Engineer: How does a nanobody grip a surface where a small hydrophobic patch lies between basic helical side chains and an acidic loop? That is the problem posed by this site on a HEPN domain-containing protein from Thermococcus.

The target is: MPDFDPKGFKLVGDYLSSLNNDSGAPPRDAINRTAVGRYYYSAFLQLREVLKNGLKKYPPSLCDKDLRDFIASLEGGSPHAAIIAFLEALKEEINDVRIRQVHNSMVYLRSLRNAADYDLKEMPEIKTPRGSEKVNFSSQSYVRKAQRKYSFVENLLDDEDGDKLEDIIRVRKNTVIDCIKRALKTLR

The starting nanobody is: QVQLQESGGGLVQAGGSLRLSCAASGRNYLFVIMGWFRQAPGKEREFVTAINKKGEVLNYADSVKGRFTISRDNAKNTAYLQMNSLKPEDTAVYYCAGAFYYGPELDEEEAYWGQGTQVTVSS

Structure prediction before any mutation:
Amino acid sequence: MPDFDPKGFKLVGDYLSSLNNDSGAPPRDAINRTAVGRYYYSAFLQLREVLKNGLKKYPPSLCDKDLRDFIASLEGGSPHAAIIAFLEALKEEINDVRIRQVHNSMVYLRSLRNAADYDLKEMPEIKTPRGSEKVNFSSQSYVRKAQRKYSFVENLLDDEDGDKLEDIIRVRKNTVIDCIKRALKTLR
Amino acid sequence: QVQLQESGGGLVQAGGSLRLSCAASGRNYLFVIMGWFRQAPGKEREFVTAINKKGEVLNYADSVKGRFTISRDNAKNTAYLQMNSLKPEDTAVYYCAGAFYYGPELDEEEAYWGQGTQVTVSS
């Protein structure tokens, strides 16, 4: 069976965000709440797969209990929190401004998706790296902001002109293991 | 820390030309979007132009279209603004800006900024 490509969720988000406001269309709020979730899950699943695939290739001499516990967190324990905690640690260890932007983008997207999924107020308040923000899901500006946050993640994953996250994981093994140990302390 | 350094500003007579440069620090910081904004005394900062890393111009402000040309050299991590047929109205501090996301526009709140370079066009 073919594997599902998480970039397909990004394409669904783009499709939903481009829908017209026809009289027969679903409410714009509902369309945009749905689209935001697709951008978050696309980014989340791509990050999770890059981490899992890269870490599982580490030699047995590096495969200690902490590495196994972190992979288990990615696979079912606390995958959303595990990715955010890892990015938080990584942004402090590697001098690459993109990593801080990706961490902030994932924090924003997760908060936005939680509000989109569960907060029925017309203008939910979310907590972001910059503080509190009221969101209007009827407005296209919040879908465009979600698209922009997704694009920060895409740049770190697919940037052919700089180091990719995949390459950082493959090359900087000792740094990555230190970040995993810090992330586990946050999760425990 | 991300750093952008503008150069090439100065005093020029109306009808003249000037070329601004914006060098980004570090080879690991190739901006996805680079662009130029300007701020005249007593006015809000306004968009001038932006270019993506594939060399495609995203837009020119109407006031500069046909007179200004943006380009970039990814090997030097540098963007350029060629300004021709300069008018006194072009007098402003010109700011270079860059962003690490893909999109059709350069969002001022998501961008990194240079310090600015003064361009003065005399009558």

Analyst: Every structure and binding effect discussed here comes from prediction rather than measurement. Numbering runs sequentially along each chain, not by an antibody scheme. Each mutant is compared with the parent sequence, the best design so far, and its replacements carry forward only if it comes out ahead.

Engineer: What happens with K53->R in CDR2 and F100->L in CDR3?

Analyst: Predicted binding is weaker. In the parent sequence, K53 forms salt bridges with target D159 and D161, while F100 rests against target V97, R98, Q101 and F152. The mutant cannot be placed reliably. Leucine may cover that patch less well, but either replacement could be responsible.

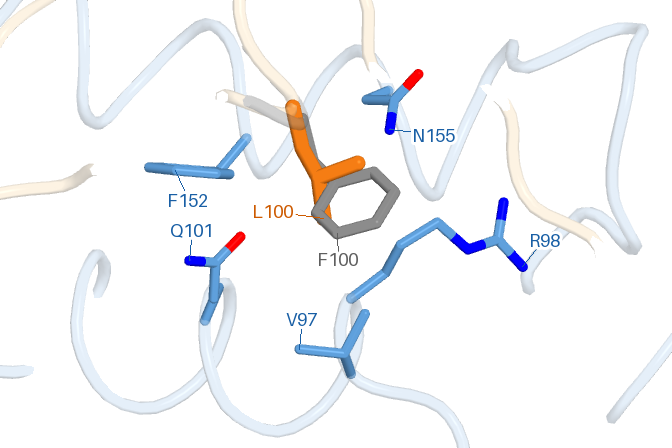
F100->L beside target V97, R98 and F152, with the old side chain gray, the new one orange and target residues blue. The close-ups each come from a single predicted structure, whose polar contacts are dashed; the text goes by what most predictions agree on, which may be fewer bonds.

Engineer: And Y29->L in CDR1?

Analyst: It is predicted to be deleterious. Y29 lies against target D96 and V97. With leucine the docking is uncertain, so no new contacts are available to explain the loss.

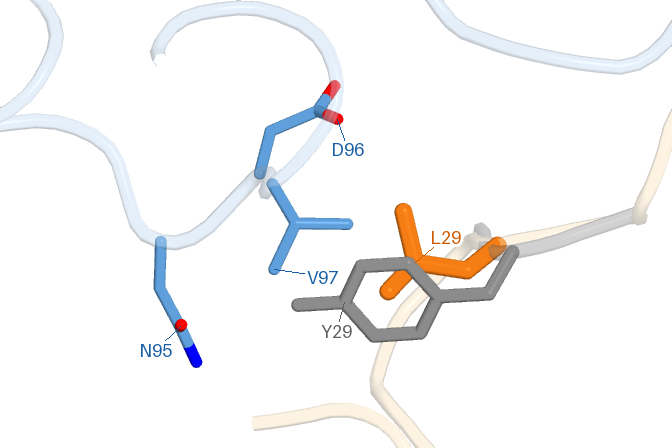
Y29->L near target N95, D96 and V97.

Engineer: What about Y112->R, at the end of CDR3?

Analyst: Predicted binding is reduced. Y112 touches target V97 and hydrogen-bonds to target Q101. The mutant has no dependable pose; a positive charge may suit these uncharged neighbours poorly.

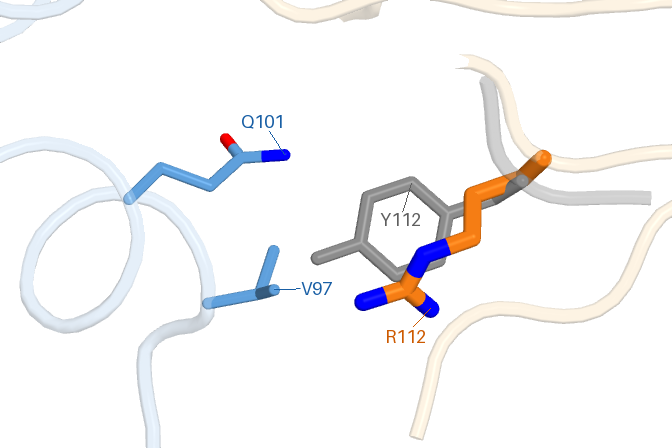
Y112->R beside target V97 and Q101.

Engineer: Suppose CDR3 takes D107->N and E110->D.

Analyst: Predicted binding is stronger, and both carry forward. Binder position 107 loses its salt bridge to target R148 but stays against it. The shorter D110 now pairs with target R148 as well as K149. Binder E109 gains a salt bridge to target K145 and loses a backbone hydrogen bond to target R130, while Y112 leaves target V97. The acids may fit the basic helix better this way, though neither replacement is isolated.

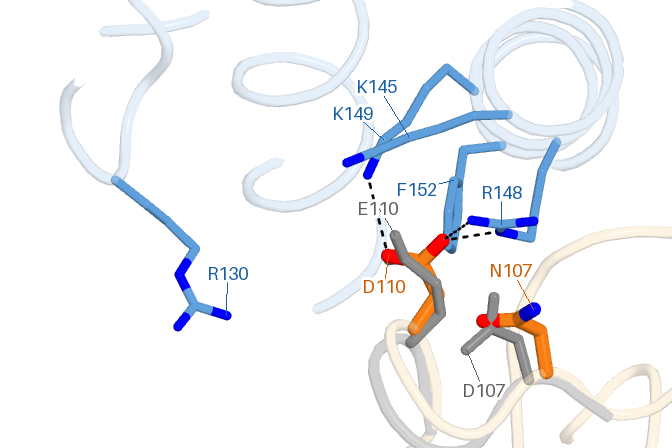
D107->N and E110->D near target R148, K149 and F152.

Engineer: How do F100->Y and Y102->K fare in the same loop?

Analyst: They come out behind in the prediction. Y100 keeps the phenylalanine's contacts and adds target Q101. K102 gains a salt bridge to target D158, but loses the tyrosine's packing against target S151 and N155 and its hydrogen bond to the latter. The cost could come from either position.

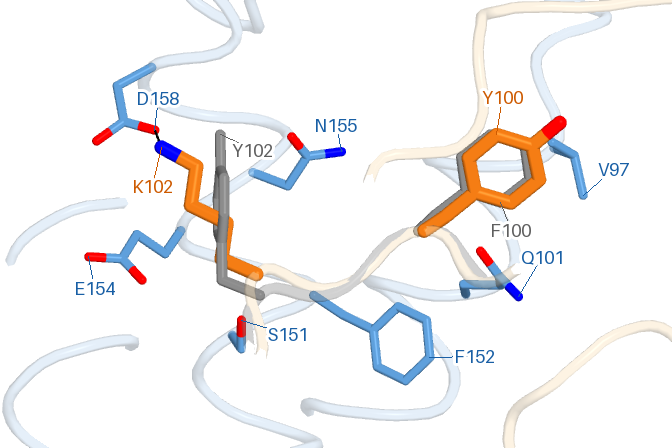
F100->Y and Y102->K with target Q101, F152, N155 and D158.

Engineer: What if Y29->L comes with F100->M?

Analyst: Predicted binding is weaker. In this parent sequence, Y29 meets target D96, R98 and G162, and F100 covers target V97, R98 and F152. Both rings give way to aliphatic chains, and no reliable complex emerges. Y29->L was already unfavorable alone, so methionine's share is unclear.

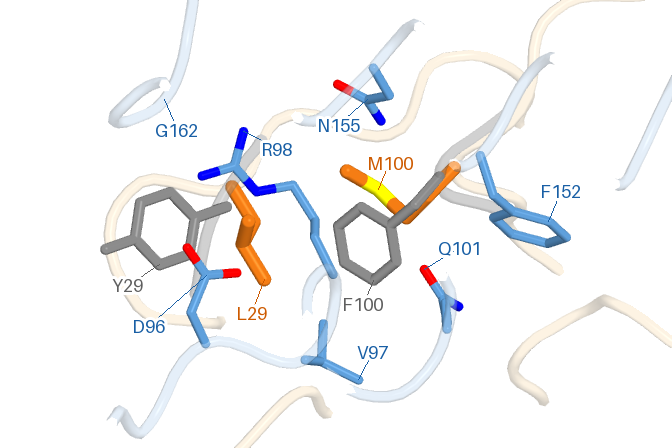
Y29->L and F100->M near target D96, V97, R98 and F152.

Engineer: And N107->W in CDR3?

Analyst: Predicted binding is much weaker. N107 sits against target R148. Tryptophan can stack on arginine, but this mutant finds no convincing placement, perhaps because the ring is too bulky here.

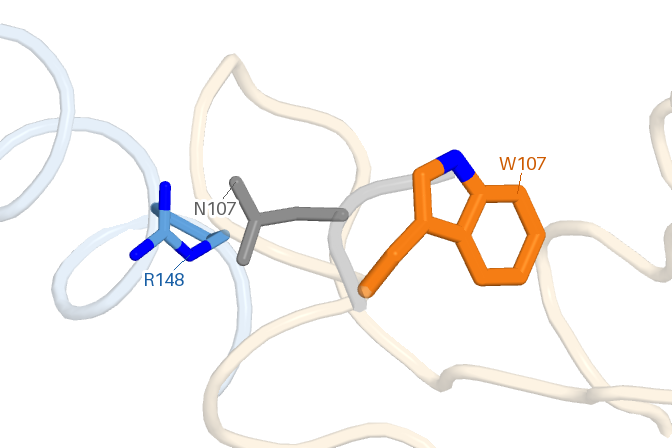
N107->W beside target R148, with the mutant laid onto the parent sequence's pose.

Engineer: Take K53->H in CDR2 with E109->Y in CDR3.

Analyst: That pair is predicted to be strongly deleterious. In the parent sequence, K53 pairs with target D159 and D161, and E109 with target K145 and R148. The mutant's docking is unresolved. Both replacements largely remove a complementary charge, a plausible cause that cannot be divided between them.

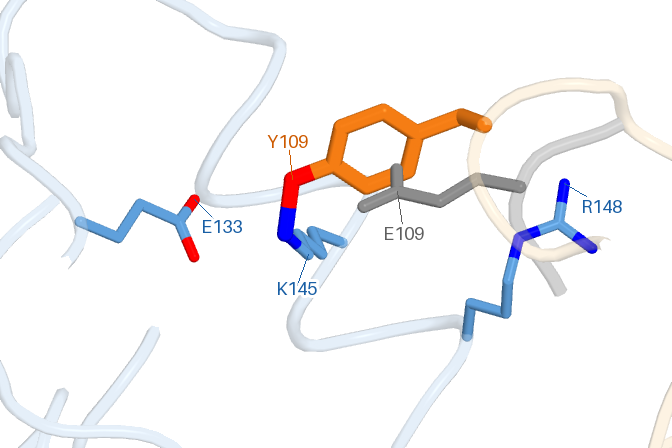
E109->Y near target E133, K145 and R148.

Engineer: What about L30->K in CDR1 with Y102->E in CDR3?

Analyst: Predicted binding is improved, making this the parent sequence. K30 touches target D161, as leucine did. E102 keeps the backbone hydrogen bond to target S151 but sheds the tyrosine's other contacts, and binder Y112 returns to target V97. Lysine may suit the acidic loop, although no new salt bridge appears and the contacts do not clearly explain the gain.

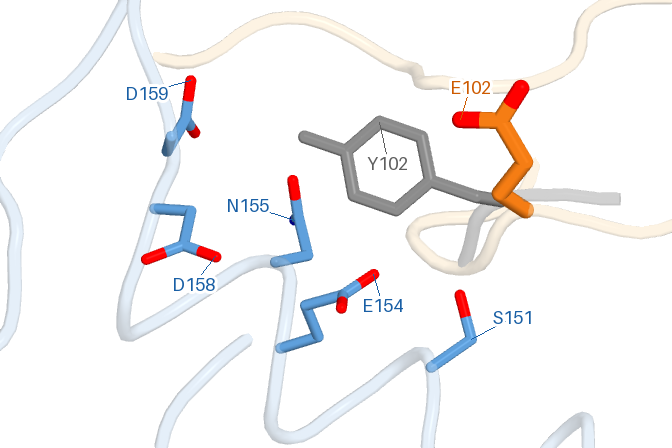
Y102->E beside target S151, E154 and N155.

Engineer: How does Y112->N do?

Analyst: It comes out ahead in the prediction and is kept. Tyrosine lay against target V97 and Q101, whereas asparagine only grazes them. Lost contact does not explain a gain, but given the arginine result, this position may prefer something small and neutral.

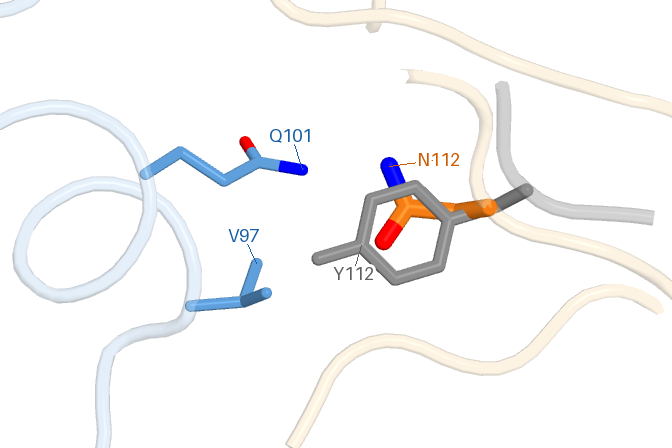
Y112->N beside target V97 and Q101.

Engineer: And Y29->V in CDR1 with Y101->G in CDR3?

Analyst: Predicted binding is greatly reduced, with no trustworthy pose. Y29 had a hydrogen bond to target D96, and Y101 lay across target R148, S151 and F152. Glycine removes that side chain entirely and may loosen the loop, though valine could also contribute.

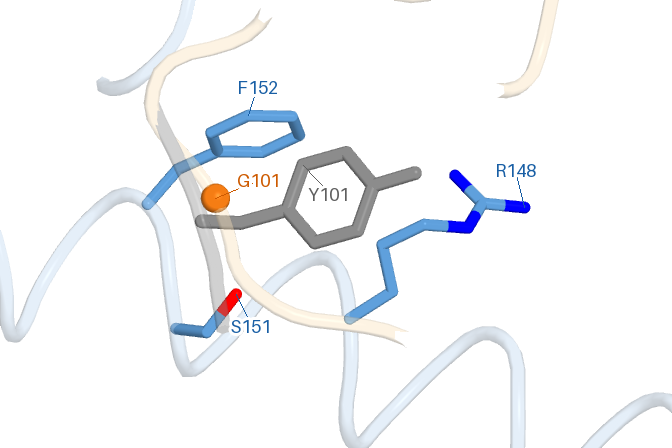
Y101->G against target R148, S151 and F152.

Engineer: What does Y101->N do alone?

Analyst: It falls far behind in the prediction, and its placement is uncertain. Asparagine is polar but probably too small to replace the ring's broad contact with target R148, S151 and F152.

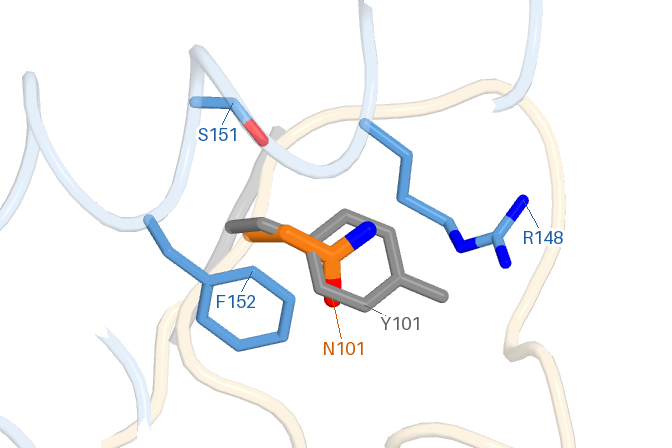
Y101->N against target R148, S151 and F152.

Engineer: What about Y29->A in CDR1?

Analyst: It is predicted to be beneficial and carries forward. Alanine makes no lasting contact, giving up those with target D96 and R98. However, binder N28 now hydrogen-bonds to target D96 and the backbone of target D163, and leans on target R98. A very small side chain may let its neighbour move in where leucine would not, although leucine appeared in earlier parent sequences.

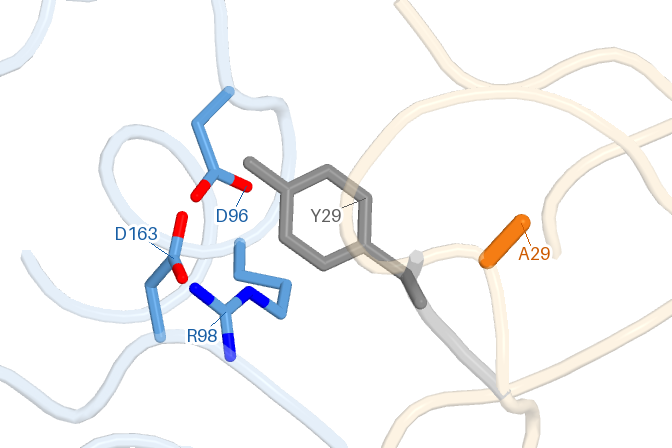
Y29->A near target D96, R98 and D163.

Engineer: And Y101->W in CDR3?

Analyst: Predicted binding is far weaker, without a settled pose. The larger ring may not fit where tyrosine meets target R148, S151 and F152.

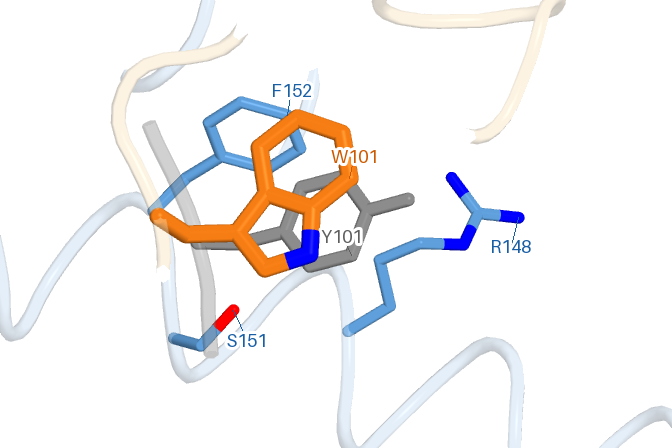
Y101->W against target R148, S151 and F152.

Engineer: Suppose N107->D and N112->Y restore those starting CDR3 residues.

Analyst: Predicted binding is sharply reduced. N107 touches target R148, and N112 only brushes target V97 and Q101. The mutant gives no reliable contacts to compare. The result agrees with the earlier gains at these positions, without separating them.

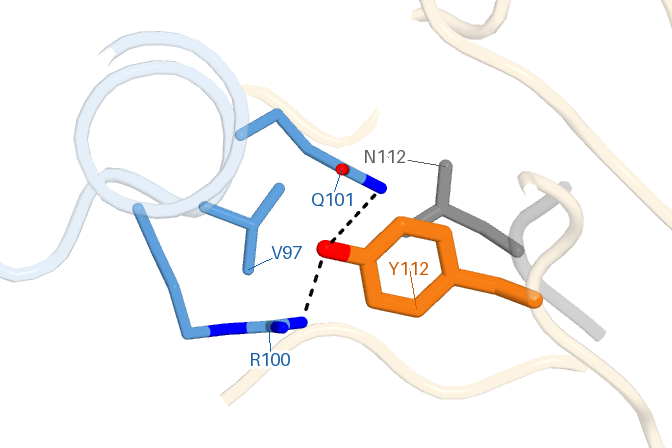
N112->Y near target V97, R100 and Q101.

Engineer: How about Y101->F?

Analyst: It is predicted to be highly deleterious, and the complex is poorly defined. Only the hydroxyl is removed, which suggests that it matters. Yet Y101 shows only packing against target R148, S151 and F152, with no hydrogen bond, so the contacts leave this unexplained.

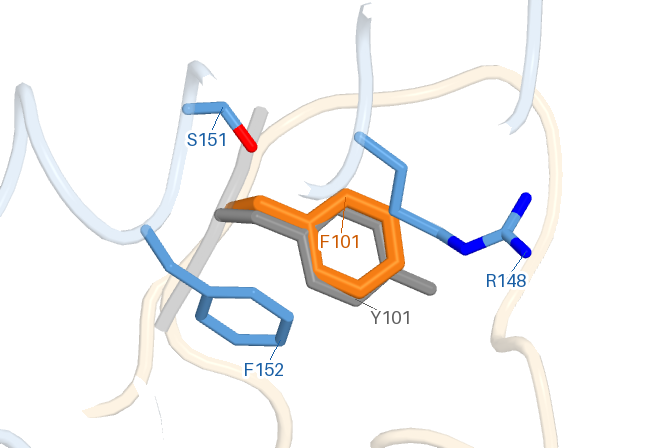
Y101->F against target R148, S151 and F152.

Engineer: And D110->L, further along CDR3?

Analyst: That mutant comes out far behind in the prediction and cannot be docked with confidence. D110 touches target F152 and forms salt bridges with target R148 and K149. Leucine cannot pair with those charges, which probably accounts for the loss.

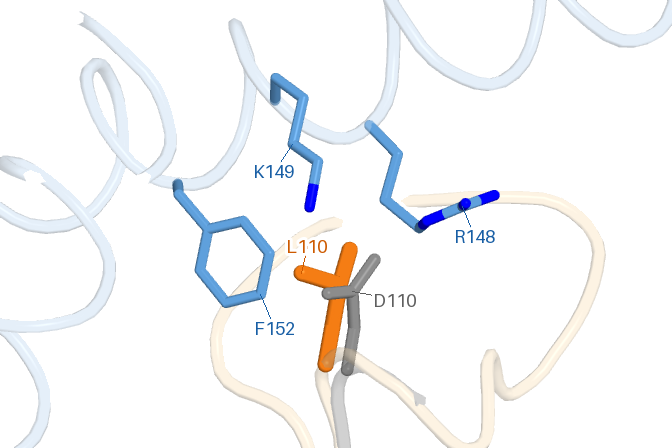
D110->L near target R148, K149 and F152, with the mutant laid onto the parent sequence's pose.

Engineer: Which design is best overall?

Analyst: The one carrying Y29->A, L30->K, Y102->E, D107->N, E110->D and Y112->N. Its predicted binding is much stronger than the starting nanobody's, and its interface is modelled with confidence.

Its sequence is: QVQLQESGGGLVQAGGSLRLSCAASGRNAKFVIMGWFRQAPGKEREFVTAINKKGEVLNYADSVKGRFTISRDNAKNTAYLQMNSLKPEDTAVYYCAGAFYEGPELNEEDANWGQGTQVTVSS

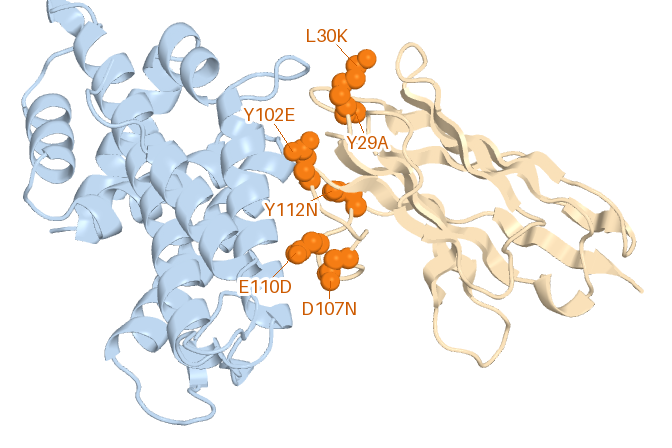
The whole final complex, with the target pale blue, the binder pale orange and side chains that differ from the start as orange spheres.

Engineer: So what does this target want from a binder?

Analyst: The predictions favor an aromatic centre flanked by complementary charges. Binder F100 covers target V97, R98 and F152, though its replacements all came paired with others. Binder Y101 lies across target R148, S151 and F152, and even phenylalanine or tryptophan substitutes poorly. Toward target R148 and K149, the favored arrangement is binder D110 with a neutral N107, supported by E105. Toward the acidic loop, binder K53, K30 and R27 supply positive charge, and N28 supplies hydrogen bonds.

At the edges, the predictions favor alanine at binder position 29 and asparagine at 112, and accept glutamate at 102, where the contact is a backbone hydrogen bond. They argue against replacing Y101, stripping the paired charges, or placing leucine at 29, tryptophan at 107 or arginine at 112.